Interviewer: What chemical problem does this site on the Streptomyces alpha-amylase inhibitor pose?

Designer: It mixes exposed aromatic rings with positively charged arginines, across strands and loops. A binder has to cover greasy surface while accommodating charges that are costly to take out of water. All structures and binding effects here are computed, and no binder has been made or tested.

Interviewer: The target sequence is: MRRFMRSTIVVSVAALAVAASGSAQAESQDDAGSRLAAPDCVTFSADWRYTFVTNDCSDTLTVKVVYRDGTDVPCRLAPPKALITFPGYGTSGNEVLGVDVC

The starting nanobody, numbered sequentially rather than by an antibody scheme, is: EVQLVESGGGTVQPGGSLRLSCEVSGTSVSILVVGWDRQAPGKQRELVATIFTDGELDYADSVKGRFAISRDKDKNTVYLEMNNLKPEDTAVYYCDVPWQRLRRTAIGGSWGQGTQVTVSS

Modelled complex:
């Protein structure tokens, strides 16, 4: 079962005035449970051909690279001290934005 | 040490087919990320295809549907099957293996000398 229904949760609950006093939803739409940036001990280096991700944390993590154009890549397991490889940003104006924990 | 030997290049007419081979020695191909790049005269080097350790494939848009990358563990070789070749596919093609590190072992960081593919009528 791999669906997140509620990733669209956000709109609205906080500050609700019917009209919307519930601005907690305006907190950007990144729930802690839906998307988490990798810890600082996870680093990356990207070029047009590859994105290299290094896990210098003490724990094994499952991570994925985030791209500006929304390219979806599978989550990959990164044990401590591993360097694992993802697609680069290519030559069509894409960009690597960072690494998330899955 | 990982070593790579490309072969299979040549001259073909438009619409033709070629299969490039990248024979790997020094380690098992099944634990590597392997890519094919190409560079035509006067152009930037571009990524053509990649096969990742989990079997995911990535292709440049210009070759999707025409090229296929695959891995043969018995021959320790990665193939690039190129079909419906066009003049703009003319380039030197390179096989490469980027660095990776699992536990305490660093492997990769190698590329071949390239093989010429020429598509001309």

Each trial is compared with the incumbent, the best design so far. We begin with R to Y at position 101 and R to G at position 103, in CDR3. Binder R101 packs on target L83 and hydrogen-bonds to the backbone of K81 and L83, while binder R103 has no stable contact. Good idea or bad idea?

Designer: Bad idea; predicted binding drops. No reliable pose emerges, so there are no new contacts to read. Losing the arginine's hold on the target backbone may matter, but the mutations can't be separated.

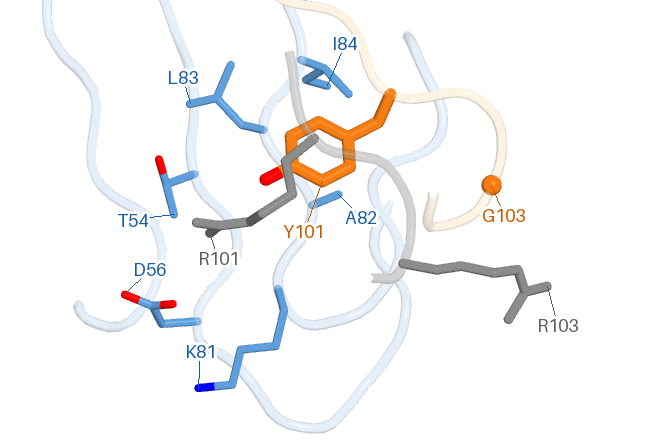
R to Y at position 101 and R to G at position 103 near target K81 and L83, with old side chains gray, new ones orange and target residues blue. Dashes in these pictures mark polar contacts in a single prediction; only those that persist from model to model count as bonds in the text.

Interviewer: Suppose the incumbent acquires V to K at position 33, in CDR1, and R to D at position 103. The valine rests on target T85, and the arginine is free. Which way would binding move?

Designer: Downward, most likely, and the predicted placement is uncertain. A long, charged lysine may fit poorly where a compact valine sits, though the charge reversal could contribute.

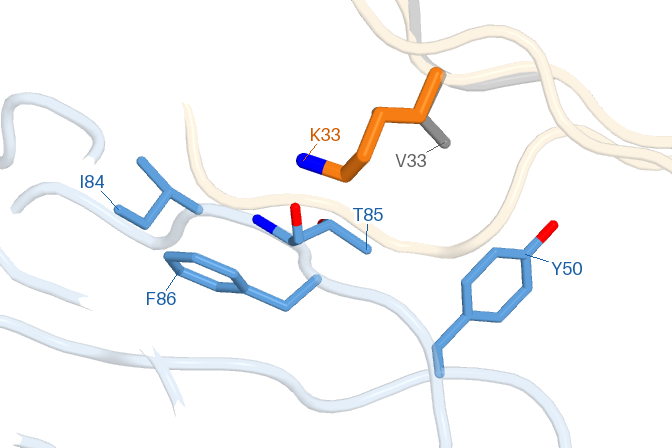
V to K at position 33, laid onto the earlier pose near target Y50 and T85.

Interviewer: In CDR2, binder F52 lies against target R76, T85, F86 and P87, and binder D58 grazes P87. Can I order F to L at position 52 with D to L at position 58 without losing binding?

Designer: No, binding is predicted to drop, with no dependable pose. Leucine is hydrophobic but lacks the ring's broad face, which is one possible cause.

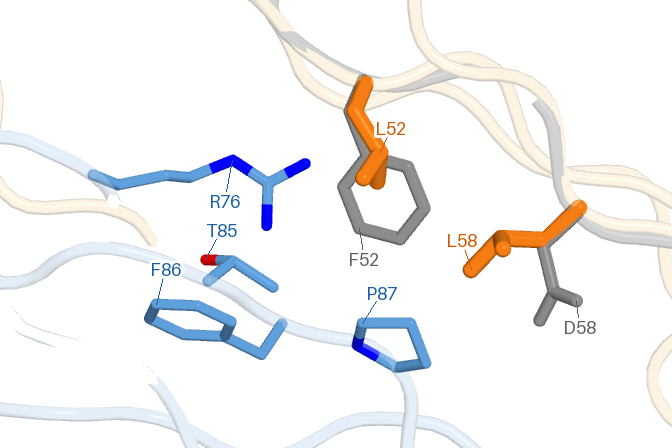
F to L at position 52 and D to L at position 58, laid onto the earlier pose by target R76, T85, F86 and P87.

Interviewer: Now pair F to L at position 52 with D to Q at position 54. The ring covers that same patch, and the aspartate forms a salt bridge with target R76. Does this raise, lower or preserve binding?

Designer: It lowers predicted binding, again leaving the pose unresolved. Both a ring and a negative charge disappear beside target R76, and either could matter.

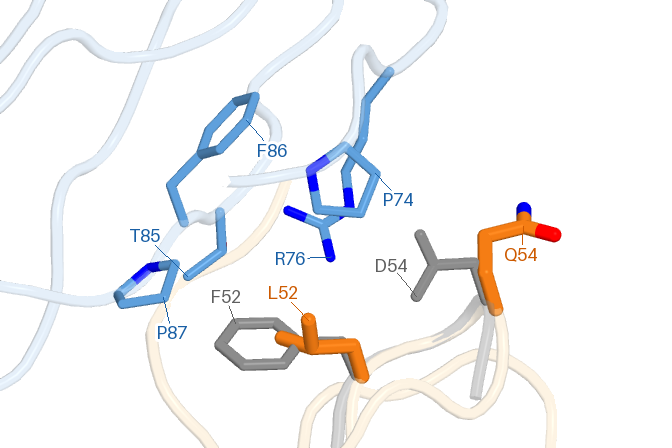
F to L at position 52 and D to Q at position 54, laid onto the earlier pose near target R76 and F86.

Interviewer: What about D to F at position 58 and D to Y at position 96? Binder D58 brushes target P87. Binder D96, in CDR3, packs on target R49 and Y50, pairing with the arginine's charge and hydrogen-bonding to the tyrosine. Good idea or bad?

Designer: Bad, as modelled; binding falls and no convincing complex forms. Tyrosine can hydrogen-bond, but it is bulky and can't offset the charge of target R49, which may explain the loss.

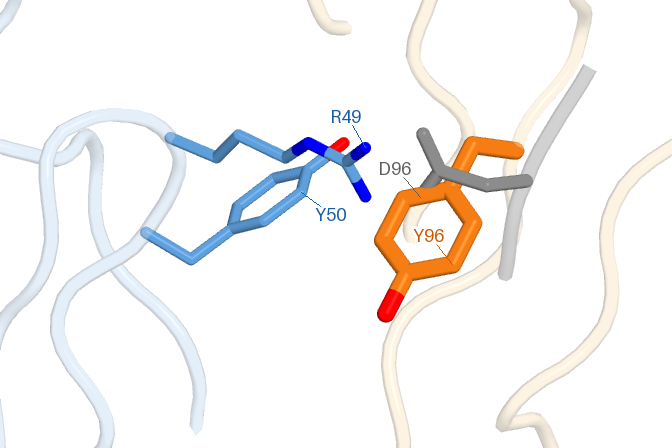
D to Y at position 96, beside target R49 and Y50.

Interviewer: Imagine D to R at position 54 and D to S at position 96, replacing the salt-bridge partners of target R76 and R49. Where does binding go?

Designer: Down, the prediction says, without a trustworthy pose. Both charge pairs become impossible, and the new arginine could repel target R76.

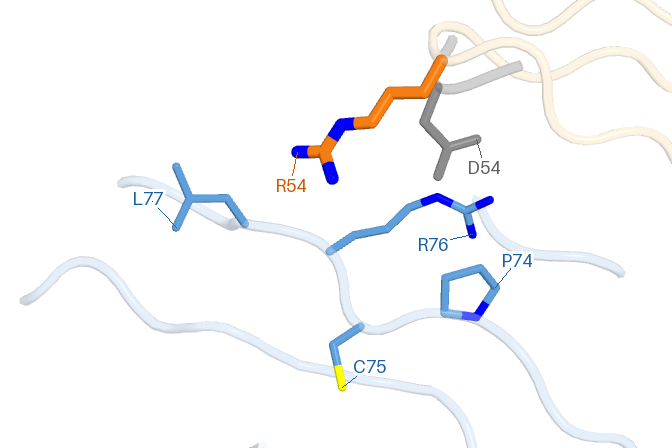
D to R at position 54, laid onto the earlier pose near target R76.

Interviewer: Binder V33 sits on target T85, and Q100 in CDR3 only skims target L83 and T85. Can I safely order V to A at position 33 with Q to M at position 100?

Designer: Yes, binding is expected to improve, and this becomes the incumbent. The alanine lightly touches target Y50 and T85, while the methionine has no lasting contact. The pose shifts: binder D54 packs on target R76, and binder R101 leaves its backbone hydrogen bonds to lie against target R49, despite their like charges. A smaller residue at 33 may let the binder settle differently, though neither mutation is seen alone.

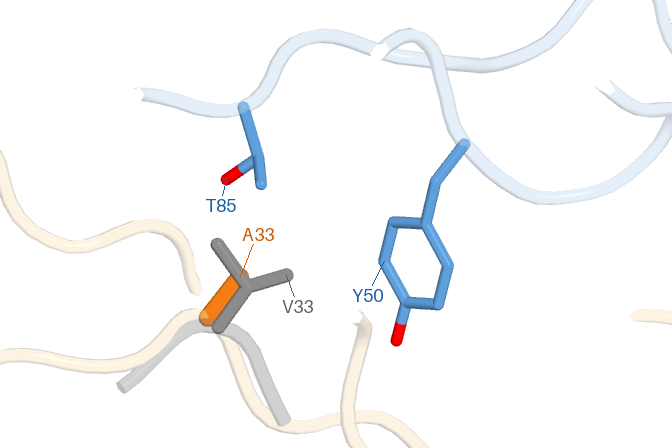
V to A at position 33 near target Y50 and T85, with the old binder laid onto the new pose.

Interviewer: Binder R101 now packs on target W48, R49 and Y50, and T105 in CDR3 has no regular partner. Do R to P at position 101 and T to G at position 105 raise, lower or preserve binding?

Designer: They raise predicted binding, and both are kept. Neither new residue holds on to the target, but the pose moves again. Binder D37 and R45 pack on target W48, and binder L32 gains target F52 as binder L102 loses it. Relief of repulsion with target R49 is plausible, as is a reshaped loop. The earlier tyrosine trial starts from another pose, where this arginine has hydrogen bonds to lose.

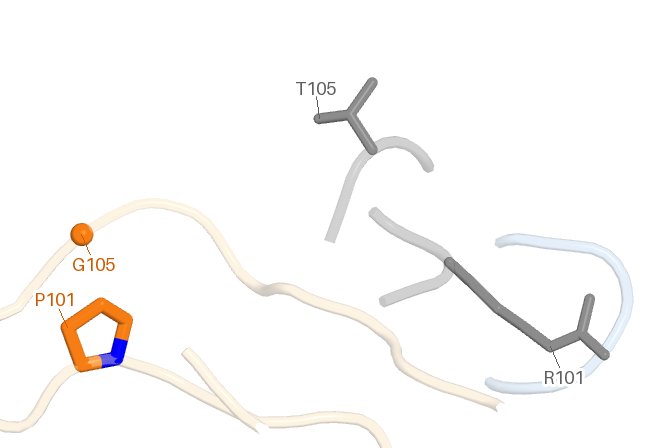
R to P at position 101 and T to G at position 105, with the old binder laid onto the new pose and no target residue near enough to draw.

Interviewer: On this incumbent, take F to L at position 52 and P to S at position 98. Binder F52 still covers target R76 and T85 through P87, and binder P98 lies on target Y50 and F52. Good idea or bad?

Designer: Bad; predicted binding falls sharply. Both replacements keep the same neighbors, and contacts even appear elsewhere, so the contacts don't explain it. Leucine may cover the patch less well, or serine may loosen a loop that proline stiffens.

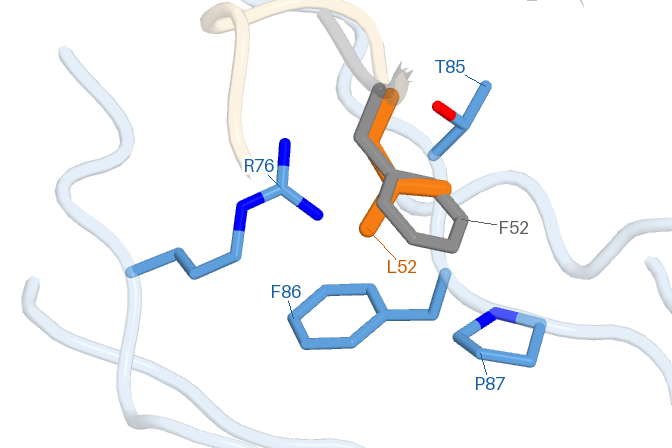
F to L at position 52, against target R76, T85, F86 and P87.

Interviewer: If the incumbent gets D to N at position 54 and D to S at position 58, which way does binding move? The first aspartate pairs with target R76, and the second barely reaches P87.

Designer: Steeply downward in the prediction, with no credible pose. Asparagine keeps aspartate's size without its charge, which points to the salt bridge, though the serine may share responsibility.

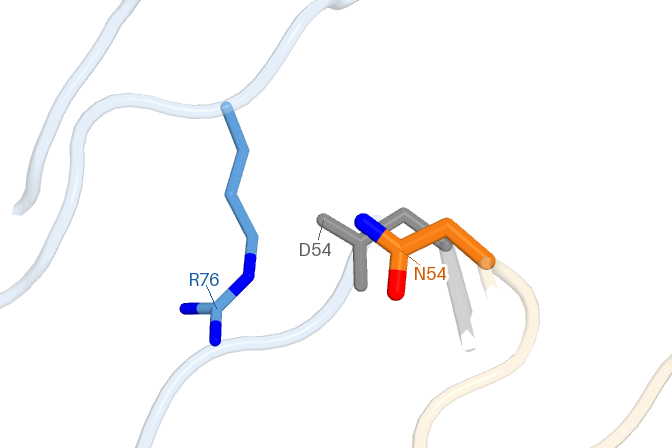
D to N at position 54, laid onto the earlier pose beside target R76.

Interviewer: In CDR2, binder T53 packs on target I84 and hydrogen-bonds with T85, while binder E56 forms a salt bridge with target R76. Can I order T to D at position 53 and E to G at position 56 without worry?

Designer: No, binding likely drops. The new aspartate takes up a salt bridge with target R76, and the glycine makes no steady contact. Relocating the charge apparently doesn't repay the loss of threonine's packing and hydrogen bonds.

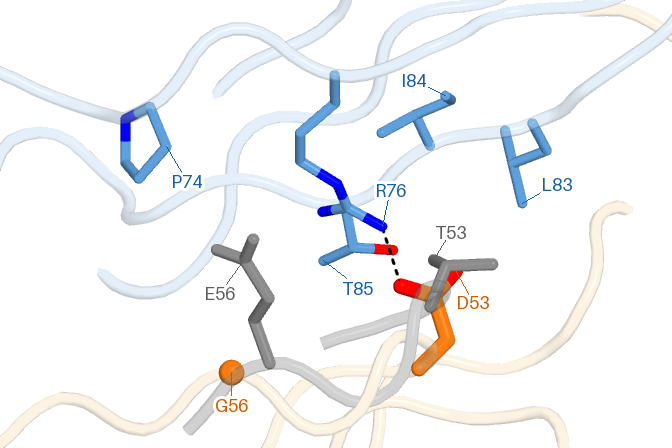
T to D at position 53 and E to G at position 56, near target R76, I84 and T85.

Interviewer: Binder T50, in CDR2, hydrogen-bonds to target R49, and binder F52 occupies its usual patch. What do T to R at position 50 and F to Y at position 52 do to binding?

Designer: They roughly preserve it in the model, so the incumbent stays. The arginine packs on and hydrogen-bonds to target Y50. The new tyrosine keeps target T85 through P87 and trades R76 for Y50. Binder D37 loses target W48 and R49, salt bridge included, so gains and losses may cancel. Another aromatic ring seems tolerable at 52.

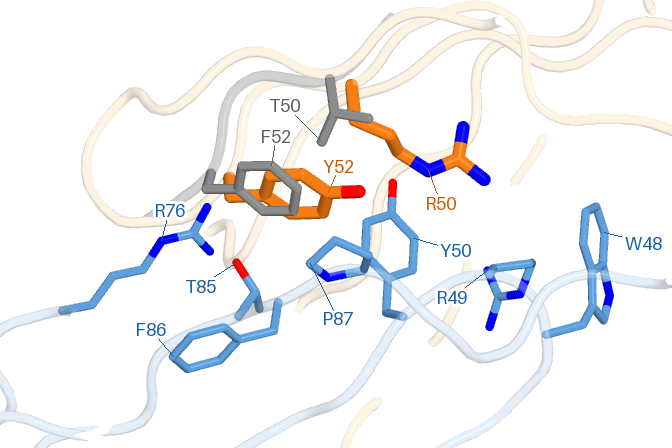
T to R at position 50 and F to Y at position 52, among target R49, Y50, R76 and F86.

Interviewer: Consider F to M at position 52, on that same patch, with D to S at position 96. This aspartate has a salt bridge with target R49 and a backbone hydrogen bond to Y50. Good idea or bad?

Designer: Bad, with a large predicted loss. Methionine keeps target T85 through P87 but misses R76. Serine keeps the backbone bond but loses the salt bridge. Both target arginines lose a partner, which probably accounts for the drop.

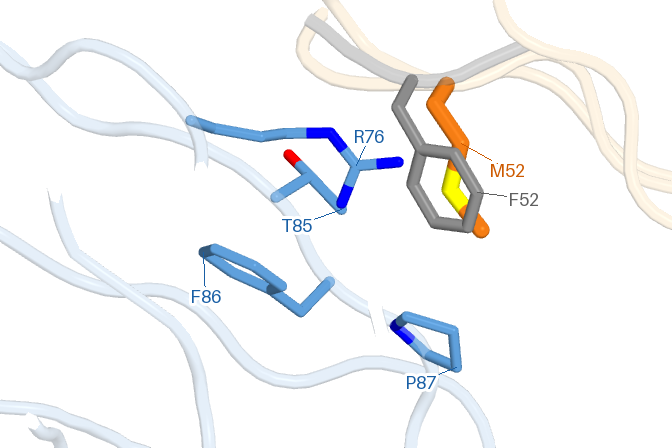
F to M at position 52, near target R76, T85, F86 and P87.

Interviewer: Suppose we make T to M at position 53 and I to Q at position 107. The threonine holds target I84 and T85, and the CDR3 isoleucine packs on target F52 and L83. Which direction?

Designer: Far downward, by the prediction. The methionine only grazes target L83, the glutamine has no stable contact, and the shifted pose takes binder L32 off target F52. Losing hydrogen bonds and hydrophobic cover together is the likely cost.

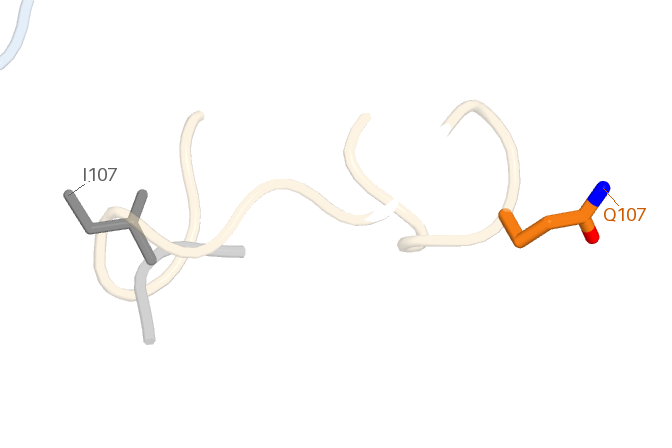
I to Q at position 107, with the old binder laid onto the new pose and no target residue near enough to draw.

Interviewer: Neither binder S30 in CDR1 nor G109 in CDR3 holds a steady contact. Can I order S to V at position 30 and G to I at position 109 without losing binding?

Designer: Yes, predicted binding improves, making this the incumbent. The valine remains unengaged, and the isoleucine brushes target D47 and Y50. As the pose shifts, framework Q44 and R45 engage target T91, and framework L47 packs on target W48. Binder T53 and D96 give up some hydrogen bonding. The benefit may be indirect, through how the framework seats.

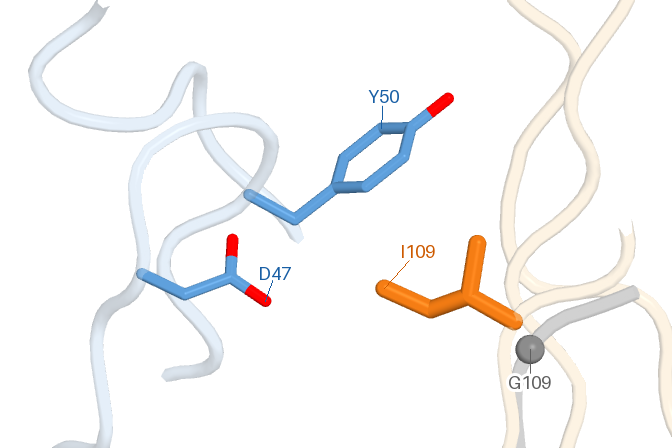
G to I at position 109, beside target D47 and Y50.

Interviewer: In CDR1, binder L32 packs on target F52 and L83, and binder V34 just reaches target Y50. Do L to M at position 32 and V to H at position 34 raise, lower or preserve binding?

Designer: They lower it, as computed. The methionine only skims target F52, and the histidine's touch on Y50 stays light. Binder M100 moves onto target F52 and L83, but framework packing on target W48 and T91 is lost, which may outweigh that gain.

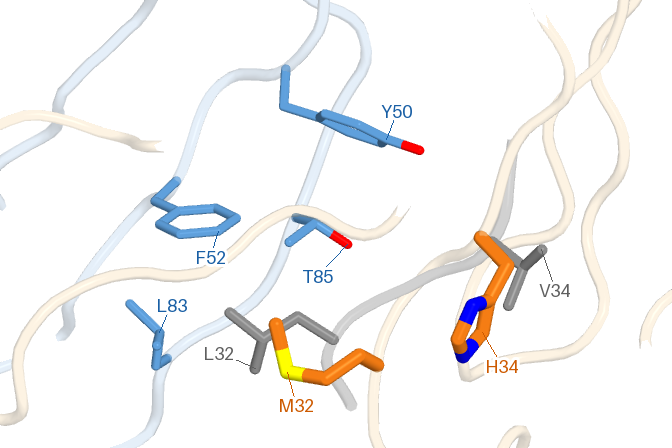
L to M at position 32 and V to H at position 34, near target Y50, F52 and L83.

Interviewer: How about D to Q at position 54 and D to E at position 96? These aspartates pack and form salt bridges with target R76 and R49 respectively, and binder D96 also packs on and hydrogen-bonds to target Y50. Good idea or bad?

Designer: Bad; predicted binding drops. The glutamine still packs on target R76 and bonds to the backbone of L77, but the charge pair is gone. The glutamate keeps its salt bridge and hydrogen bond, while some packing on target W48, Y50 and T91 is lost elsewhere. The missing charge, the extra length or both could be responsible.

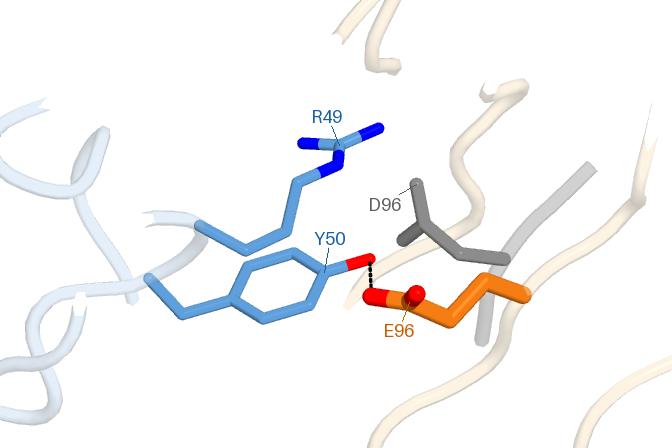
D to E at position 96, beside target R49 and Y50.

Interviewer: Which design comes out best overall?

Designer: The one carrying V30, A33, M100, P101, G105 and I109. It is predicted to bind far better than the start, with a confidently modelled interface. Its sequence is: EVQLVESGGGTVQPGGSLRLSCEVSGTSVVILAVGWDRQAPGKQRELVATIFTDGELDYADSVKGRFAISRDKDKNTVYLEMNNLKPEDTAVYYCDVPWMPLRRGAIGISWGQGTQVTVSS

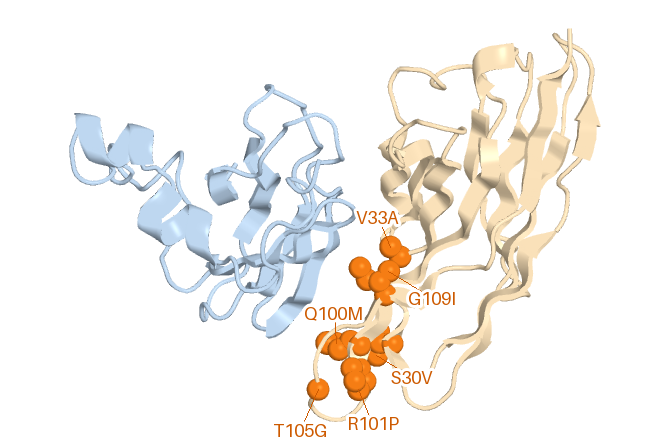
The whole final complex, with the target pale blue, the binder pale orange and side chains that differ from the start as orange spheres.

Interviewer: So what does this target want from a binder?

Designer: The predictions favor acidic partners for its arginines: binder D37 and D96 at target R49, and binder D54 at target R76, with E56 alongside. They favor an aromatic ring at binder position 52, over target T85 through P87. Binder L32, P98 and I107 supply hydrophobic cover for target F52, a small A33 fits against target Y50, and framework residues pack on target W48 and T91.

They disfavor neutralizing binder D54 or D96, replacing the ring with leucine or methionine, or making the hydrophobic contacts polar. Crowding target R49 with the arginine at binder position 101 also looks unhelpful. Since every trial pairs mutations, each preference is an inference. The predicted gains come with shifts in pose, at positions that end up making little contact, so those positions are worth varying while the charge pairs and the ring stay in place.